The target was the UPF0102 protein GCM10007876_37230 from Litoribrevibacter, or possibly one domain of it: MKQHPRTLKSTKAIGDQFEAYAKNFLIKQGIKLLSSNFYAKSGEIDLIGKDGDILIFFEVRARSNIKHGRPEETVTPKKQMRIRRTASKFLQTNSKYQNTLCRFDVISIIYTDKDQTINWIKNAF

The starting binder was a nanobody (VHH) of 112 residues, numbered sequentially along the chain: EVQLVESGGGLVQAGGSLRLSCVASGITVSTSQLAWYRQPPGNERDWVATINRSRTEYADSVKGRFTVSRDNAKNTLYLQMNSLEPEDTATYYCWDFFNLIWGQGTLVTVSS

Folding the sequences together gives this model.
């Protein structure tokens, strides 16, 4: 019983797990999820949802806080622009939302071996 | 081609008021989704307000003090800033969501 599933998971599997964690958190907060992992040439958006009549594009970030872990990092301007471009593509292919007010949020997850902390940063960029 | 040009920034005393302008070309302000953002010195760009055809939304820190409006004849977006505080000191930017265009920014300095 020495192998823990975490020690066998790839970086992608860990990221997918925390995206699922963020998704469940947002559903419990009353967000209607519309899409996961929306992809376009410009990039990817982790989660897309609605809070009432507001369309929200979520970036999920997970960081270990063990020794080298740091608190939540800001999304770089370059990454912000990729996300903004990808959101524009989503609206182009989903014309019913083109008059819906949009915003960009960050879901920041900081974890250790034993704990996870989630921080929802509304209008992060 | 789309352009956004902010103006109206300056130095103002705490408690004062200032109106910023964002003159647009290449888009129609009344049907666009536009936003005001601000970047305090040494800090990240923060959302201030968004307006589209149907509604306006404000950051909690500015609700009741700032008002967004439009002048469709001049194709201009405004930010009326009242009861200014030193924490409102920032470069203010206009943003067009669909064309992915920022203006150049206009500096607002609120002195205590």
């Amino acid at each position: 019983m020495k192998q823990h599933p975490r020690t066998l998971k790839s970086t992608k599997a860990i990221g997918d797990q925390f995206e699922a964690y963020a998704k469940n958190f947002l559903i419990k907060q009353g967000i209607k999820l519309l899409s996961s992992n929306f992809y376009a040439k410009s990039g990817e958006i982790d989660l897309i949802g609605k809070d009432g009549d507001i369309l929200i594009f979520f970036e999920v970030r997970a960081r270990s806080n063990i020794k080298h872990g740091r608190p939540e990092e800001t999304v770089t301007p370059k990454k912000q622009m990729r996300i903004r471009r990808t959101a524009s593509k989503f609206l182009q292919t989903n014309s019913k939302y083109q008059n819906t007010l949009c915003r960009f949020d960050v879901i920041s997850i900081i974890y250790t071996d034993k704990d996870q902390t989630i921080n929802w940063i509304k209008n992060a960029f | 081609e789309v352009q956004l040009v902010e103006s109206g920034g300056g130095l103002v005393q705490a408690g004062g008021s200032l109106r910023l302008s964002c003159v647009a070309s290449g888009i129609t302000v009344s049907t666009s989704q536009l936003a005001w953002y601000r970047q305090p010195p040494g800090n990240e760009r923060d959302w201030v307000a968004t307006i589209n055809r149907s509604r306006t939304e404000y950051a909690d820190s500015v609700k009741g003090r700032f008002t967004v409006s439009r002048d469709n004849a001049k194709n201009t977006l405004y930010l009326q800033m009242n009861s200014l505080e030193p924490e409102d000191t920032a470069t203010y930017y206009c943003w067009d969501f669909f064309n992915l265009i920022w203006g150049q920014g206009t500096l607002v300095t609120v002195s205590s």

The site centred on a target loop, Q98 to L101, and the strand that follows it, C102 to F104. Beside them lay a helix bearing R84, R85, S88 and L91. The starting binder gathered CDR1 and CDR2 around L101, faced the helix and strand with CDR3, and reached the target's N123 and F125 with its framework.

All structures and binding outcomes here were computed, not measured. Each design was made from the best one so far, the baseline, and compared with it.

## Design 1: T50K

T50K caused a large predicted loss. The small CDR2 threonine had rested against the target's L101, and with lysine the complex could not be modelled reliably. A long, charged side chain was probably a poor neighbour for that leucine.

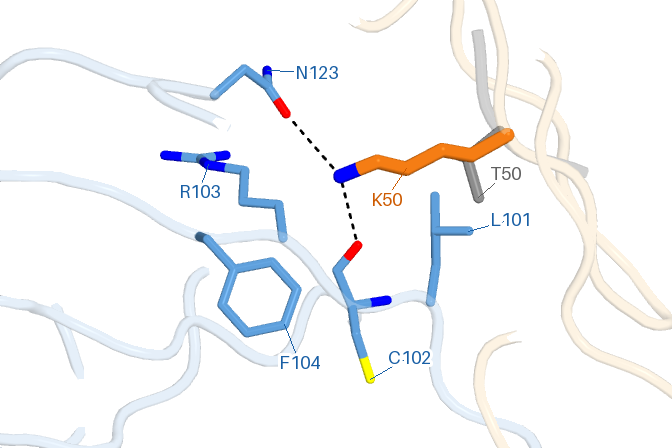
T50K near the target's L101 and C102, with the old side chain in gray, the new one in orange and target residues in blue. Throughout, dashed lines are the polar contacts of just the one model drawn; the text counts only contacts that most of the models share.

## Design 2: R55A + E57I + F97V

R55A + E57I + F97V was a poorer predicted binder. In CDR2, R55 had touched the target's L101, and E57 both I54 and L101. In CDR3, F97 had lain against the target's L91, C102 and F104. Valine may have underfilled that hydrophobic patch, but the new placement was uncertain and no edit could be singled out.

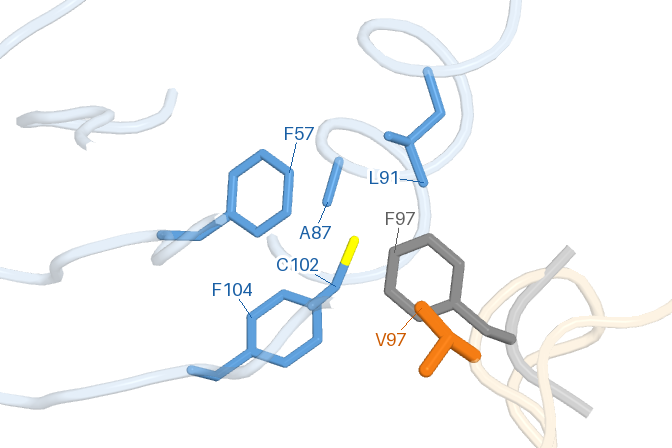
F97V beside the target's L91, C102 and F104.

## Design 3: R55G + E57Y + F97Y

With R55G + E57Y + F97Y, predicted affinity decreased sharply. No dependable binding mode emerged. The tyrosines brought a bulky ring to the position beside the target's L101 and a hydroxyl to the nonpolar patch around F104. Either could have been costly, as could the simultaneous removal of the arginine.

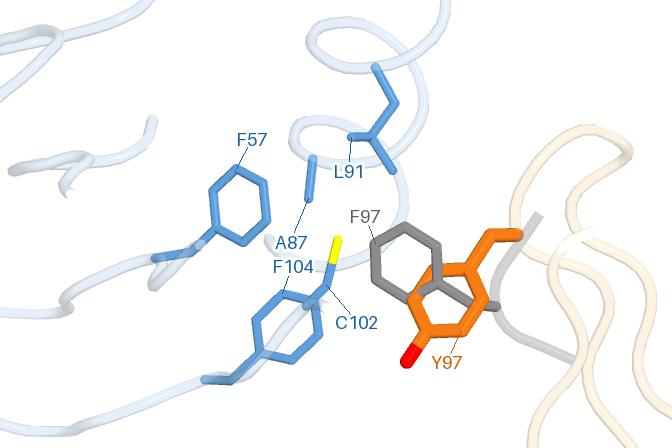
F97Y with the target's F57, L91 and F104.

## Design 4: R53K + E57L + F98Q

R53K + E57L + F98Q outperformed the baseline in silico. In CDR2, K53 touched the target's N99, whereas arginine had found no steady partner. L57 kept the contact with the target's L101, though not with I54. In CDR3, F98 had leaned on the target's L91 and Q98, while the new glutamine only grazed S88.

Pairing leucine with leucine in place of a carboxylate plausibly helped, although the gain belonged to the edits as a group. All three were carried into the new baseline.

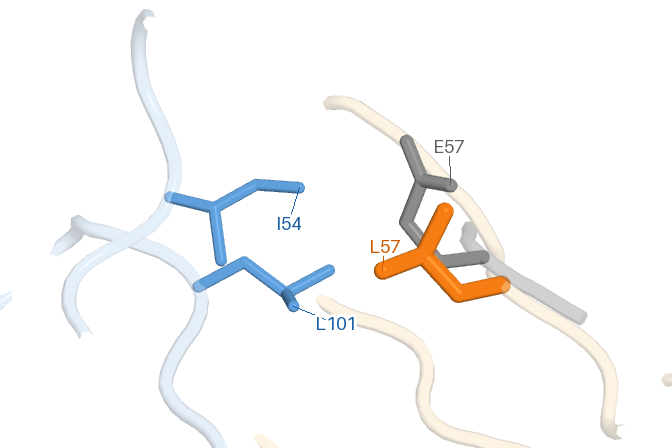
E57L beside the target's I54 and L101.

## Design 5: F97M

F97M left predicted affinity about the same. Methionine kept the contact with the target's F104 and exchanged C102 for A87, while the binder's K53 lost touch with the target's N99. A flexible hydrophobic chain could apparently stand in for the ring. The baseline retained F97.

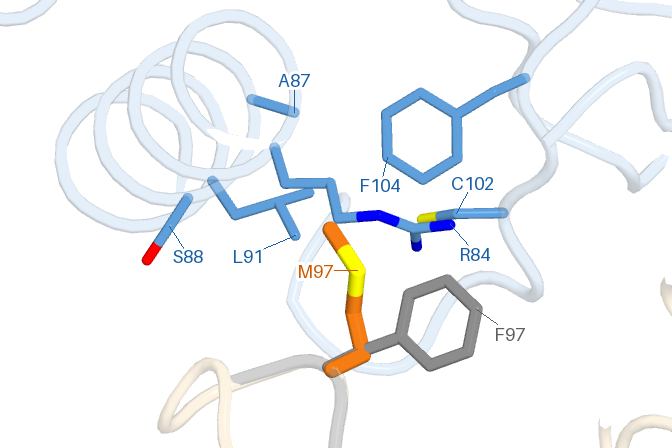
F97M among the target's A87, C102 and F104.

## Design 6: R55Y + L57S + W95T

R55Y + L57S + W95T was a far poorer predicted binder. The edits removed R55's salt bridge to the target's D53, the leucine beside L101, and the CDR3 tryptophan that had covered M81 and R84. The resulting arrangement was too uncertain to interpret. Serine and threonine offer much less nonpolar surface than the residues they replaced, which may have contributed.

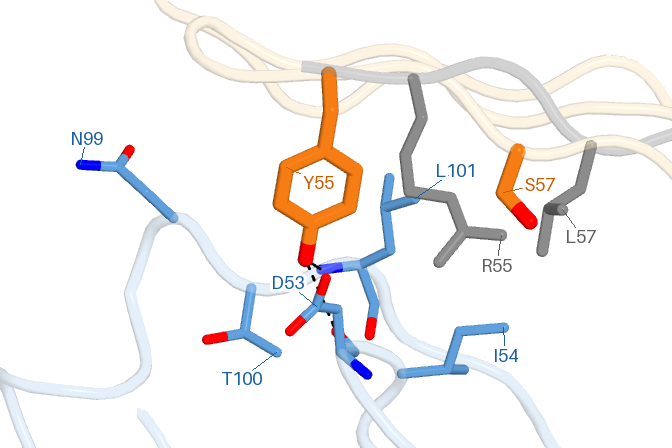
R55Y + L57S near the target's D53, I54 and L101.

## Design 7: N52Q

Predicted affinity decreased with N52Q. The CDR2 asparagine had hydrogen-bonded to the backbone of the target's N99 and touched L101. Glutamine, one methylene longer, bonded to the backbone of L101 instead and rested against N99. The binder's K53 lost its contact with N99, while F97 gained one with the target's L91. The relocated amide may have suited the loop less well, though these exchanges did not clearly explain the loss.

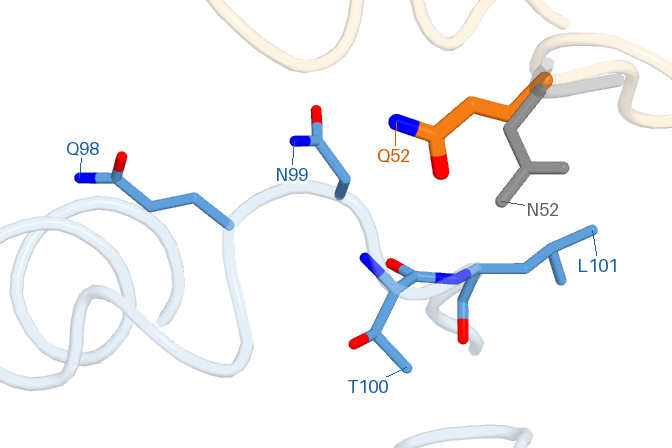
N52Q beside the target's N99, T100 and L101.

## Design 8: Q33L + L57F + F97W

Q33L + L57F + F97W produced a large predicted loss. In CDR1, Q33 had hydrogen-bonded to the backbone of the target's T100 and C102, which a leucine side chain cannot do. The other edits enlarged the residues facing L101 and F104, with a risk of crowding. Without a trustworthy model of the complex, these effects could not be separated.

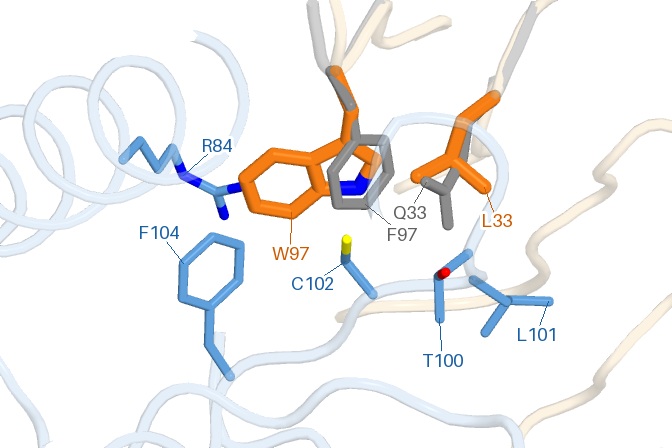
F97W + Q33L near the target's L101, C102 and F104, with the variant laid onto the earlier design's pose.

## Design 9: R55G

R55G made no appreciable difference to predicted binding. Glycine gave up the salt bridge to the target's D53 and only brushed L101. Elsewhere, the binder's S54 gained a hydrogen bond to the target's N99 backbone, and Y37 lost one to the F125 backbone. The salt bridge thus seemed dispensable, and R55G alone was unlikely to explain design 3. The baseline stayed unchanged.

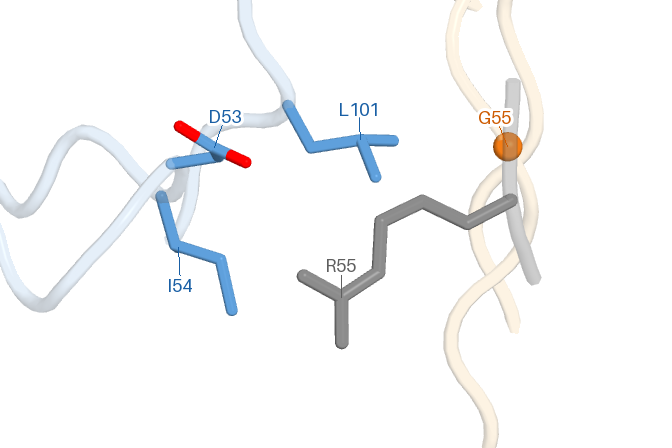
R55G near the target's D53, I54 and L101.

## Design 10: T50Q + N52H + F97H

T50Q + N52H + F97H underperformed badly in silico, and its position on the target was unresolved. The edits altered both T50 and N52 beside the target's L101 and placed a polar ring where F97 had met C102 and F104. Disturbing the loop and strand contacts together may have been more than the interface could absorb.

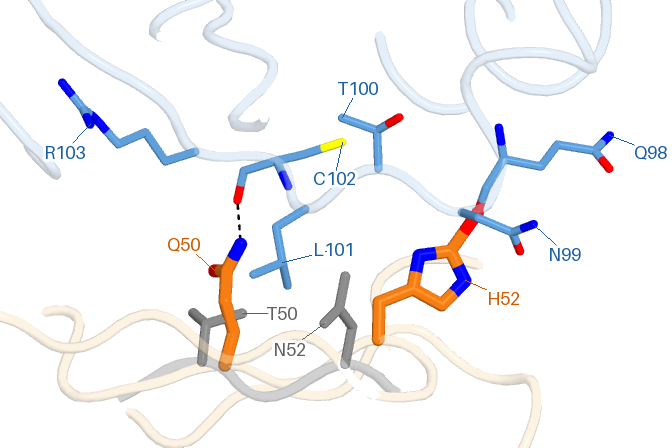
N52H + T50Q near the target's N99, L101 and C102.

## Design 11: L57Q

L57Q gave a predicted loss. Glutamine still touched the target's L101, so the likely difference lay in the chemistry of the contact: an amide is harder to withdraw from water than leucine's hydrocarbon branch. This single edit supported the idea that L57 had contributed in design 4.

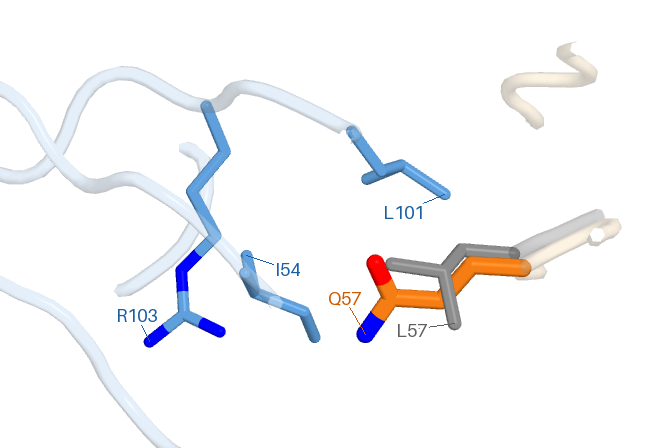
L57Q with the target's I54, L101 and R103.

## Design 12: L100D

With L100D, predicted affinity increased greatly. The CDR3 leucine had lain across R84, R85 and S88 on the target's helix. Aspartate touched only R85, but formed a salt bridge with it. Matching the charge of this basic surface was probably worth more than covering it with hydrocarbon.

Other contacts shifted too. The binder's E44 met the target's P77, W95 reached F104, and the backbone of F97 hydrogen-bonded to S88. The binder's Y37 lost its bond to F125, and K53 its contact with N99. This design became the baseline.

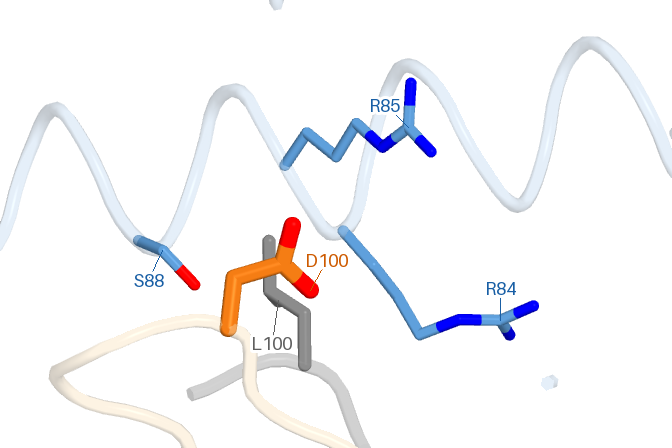
L100D facing the target's R84, R85 and S88.

## Design 13: W95E

W95E was a much poorer predicted binder, with no reliable placement on the target. Tryptophan had spanned the target's R84 and F104. Glutamate could in principle pair with the arginine, but could not replace a broad ring against both side chains. The benefit of an acid at position 100 did not extend here, probably because this position needed nonpolar bulk.

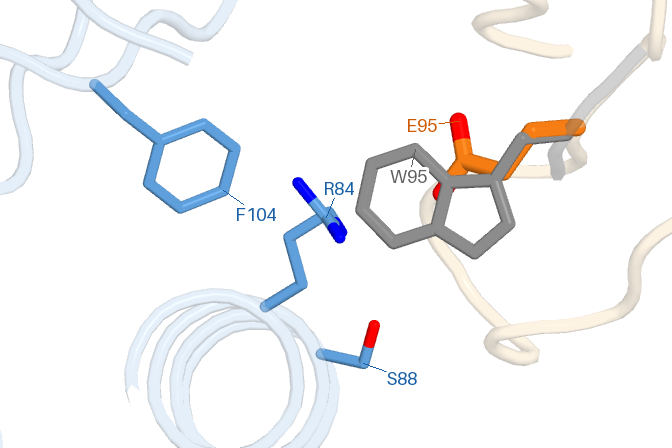
W95E near the target's R84, S88 and F104, with the variant laid onto the earlier design's pose.

## Design 14: N52M

Predicted binding held roughly steady with N52M. Methionine lost the hydrogen bond to the target's N99 backbone but lay against both N99 and L101, and the binder's K53 regained its contact with N99. Nonpolar contact may have compensated for the bond. Since methionine is also long, length alone seemed not to explain the N52Q result. N52 remained in the baseline.

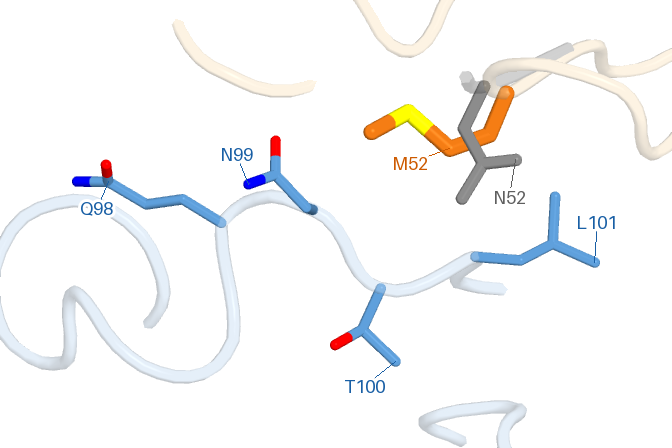
N52M beside the target's N99 and L101.

## Design 15: T50K + N52V + F97H

T50K + N52V + F97H brought a steep predicted loss. K50 exchanged threonine's contact with the target's L101 for a hydrogen bond to the C102 backbone. V52 touched N99 and L101 without asparagine's hydrogen bond. H97 preserved the contacts of F97 and added packing against S88 and L91.

The contacts alone did not account for the decline. Burying a charge and a polar ring among hydrophobic residues may have carried a cost, consistent with the effect of T50K alone.

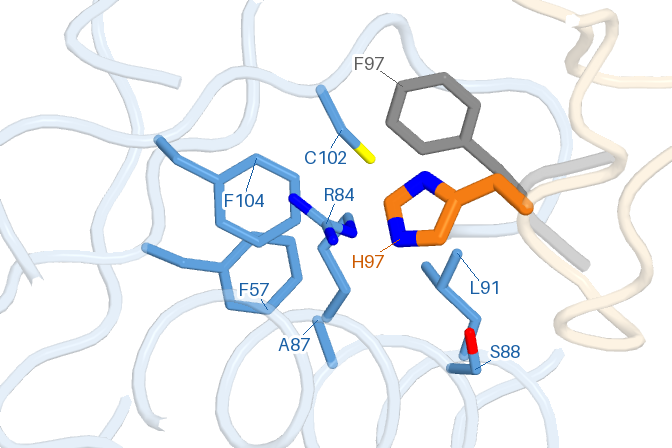
F97H among the target's S88, L91, C102 and F104.

## Design 16: R55I + Q98I + D100K

Predicted affinity fell markedly with R55I + Q98I + D100K. The binder adopted a different pose. Position 55 moved from the target's D53 and I54 to R84 and F104, and position 98 from the target's Q92 and Q98 to L101. K100 had no stable partner. Replacing the salt bridge to the target's R85 with a like charge was a plausible cause, though it was not tested alone.

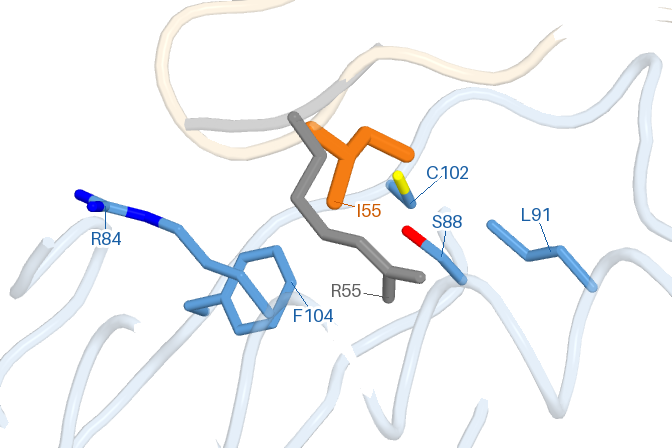
R55I near the target's R84, L91 and F104, with the old binder laid onto the new pose.

## Design 17: R55G + L57E + N99R

R55G + L57E + N99R substantially underperformed in silico, yielding no credible bound arrangement. R55G had been tolerated alone, which cast suspicion on the other edits. L57E returned a carboxylate to the target's L101. N99R placed a positive charge next to the binder's D100, where asparagine had only skimmed the target's Q92.

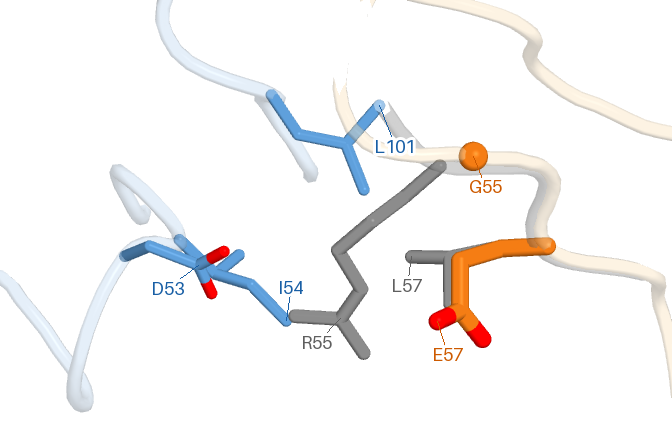
R55G + L57E near the target's D53, I54 and L101, with the variant laid onto the earlier design's pose.

## Design 18: Q33L + I51W + R55G

Q33L + I51W + R55G was a better predicted binder. L33 gave up glutamine's hydrogen bonds to the target's T100 and C102, but lay along the stretch from N99 to C102 and bonded to N99 through its backbone. W51 in CDR2, like isoleucine before it, made only glancing contact with L101, as did G55, which lacked the salt bridge to D53.

The binder's T31 also gained a backbone hydrogen bond to the target's N99, its Q98 bonded to the L91 backbone, and W47 met F125. A closer fit around the loop may explain the gain, but no edit could be credited separately. Q33L was evidently tolerable in this setting, despite its presence in design 8. All three edits were kept.

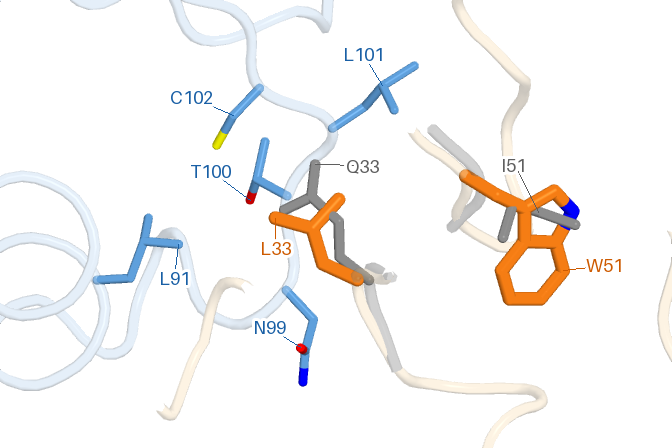
Q33L + I51W near the target's N99, T100, L101 and C102.

## What the predictions favor

Design 18 was the best overall and a far better predicted binder than the start, with a confidently modelled interface. It carried Q33L + I51W + R53K + R55G + E57L + F98Q + L100D.

Its sequence was: EVQLVESGGGLVQAGGSLRLSCVASGITVSTSLLAWYRQPPGNERDWVATWNKSGTLYADSVKGRFTVSRDNAKNTLYLQMNSLEPEDTATYYCWDFQNDIWGQGTLVTVSS

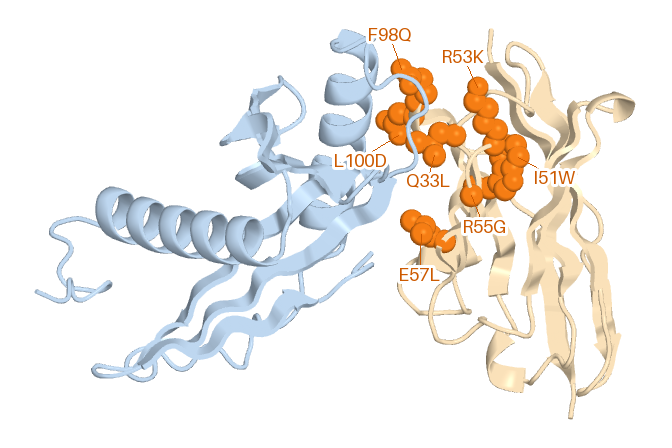
The whole final complex, with the target in pale blue, the binder in pale orange and side chains that differ from the start as orange spheres.

Around the target's L101, the predictions favored leucine at binder position 57 over glutamine, and threonine at 50 over lysine. Leucine at 33 belonged to the best combination. Position 52 accepted asparagine or methionine, while the arginine at 55 was expendable.

The patch formed by the target's F57, A87, L91, C102 and F104 suited a sizeable hydrophobic residue at binder position 97, either phenylalanine or methionine. Other replacements there appeared only in combinations that lost predicted affinity. On the helix, the predictions favored tryptophan at 95 against R84 and, most clearly, aspartate at 100 opposite R85. The binder's Q98 added hydrogen bonds, and framework residues Y37 and W47 covered the target's F125.

The edits to avoid, by these predictions, were lysine at 50, glutamine at 52 or 57, glutamate at 95 and probably a positive charge at 100. Overall, the modelled site favored nonpolar side chains against its loop and strand, with a negative charge placed specifically at R85.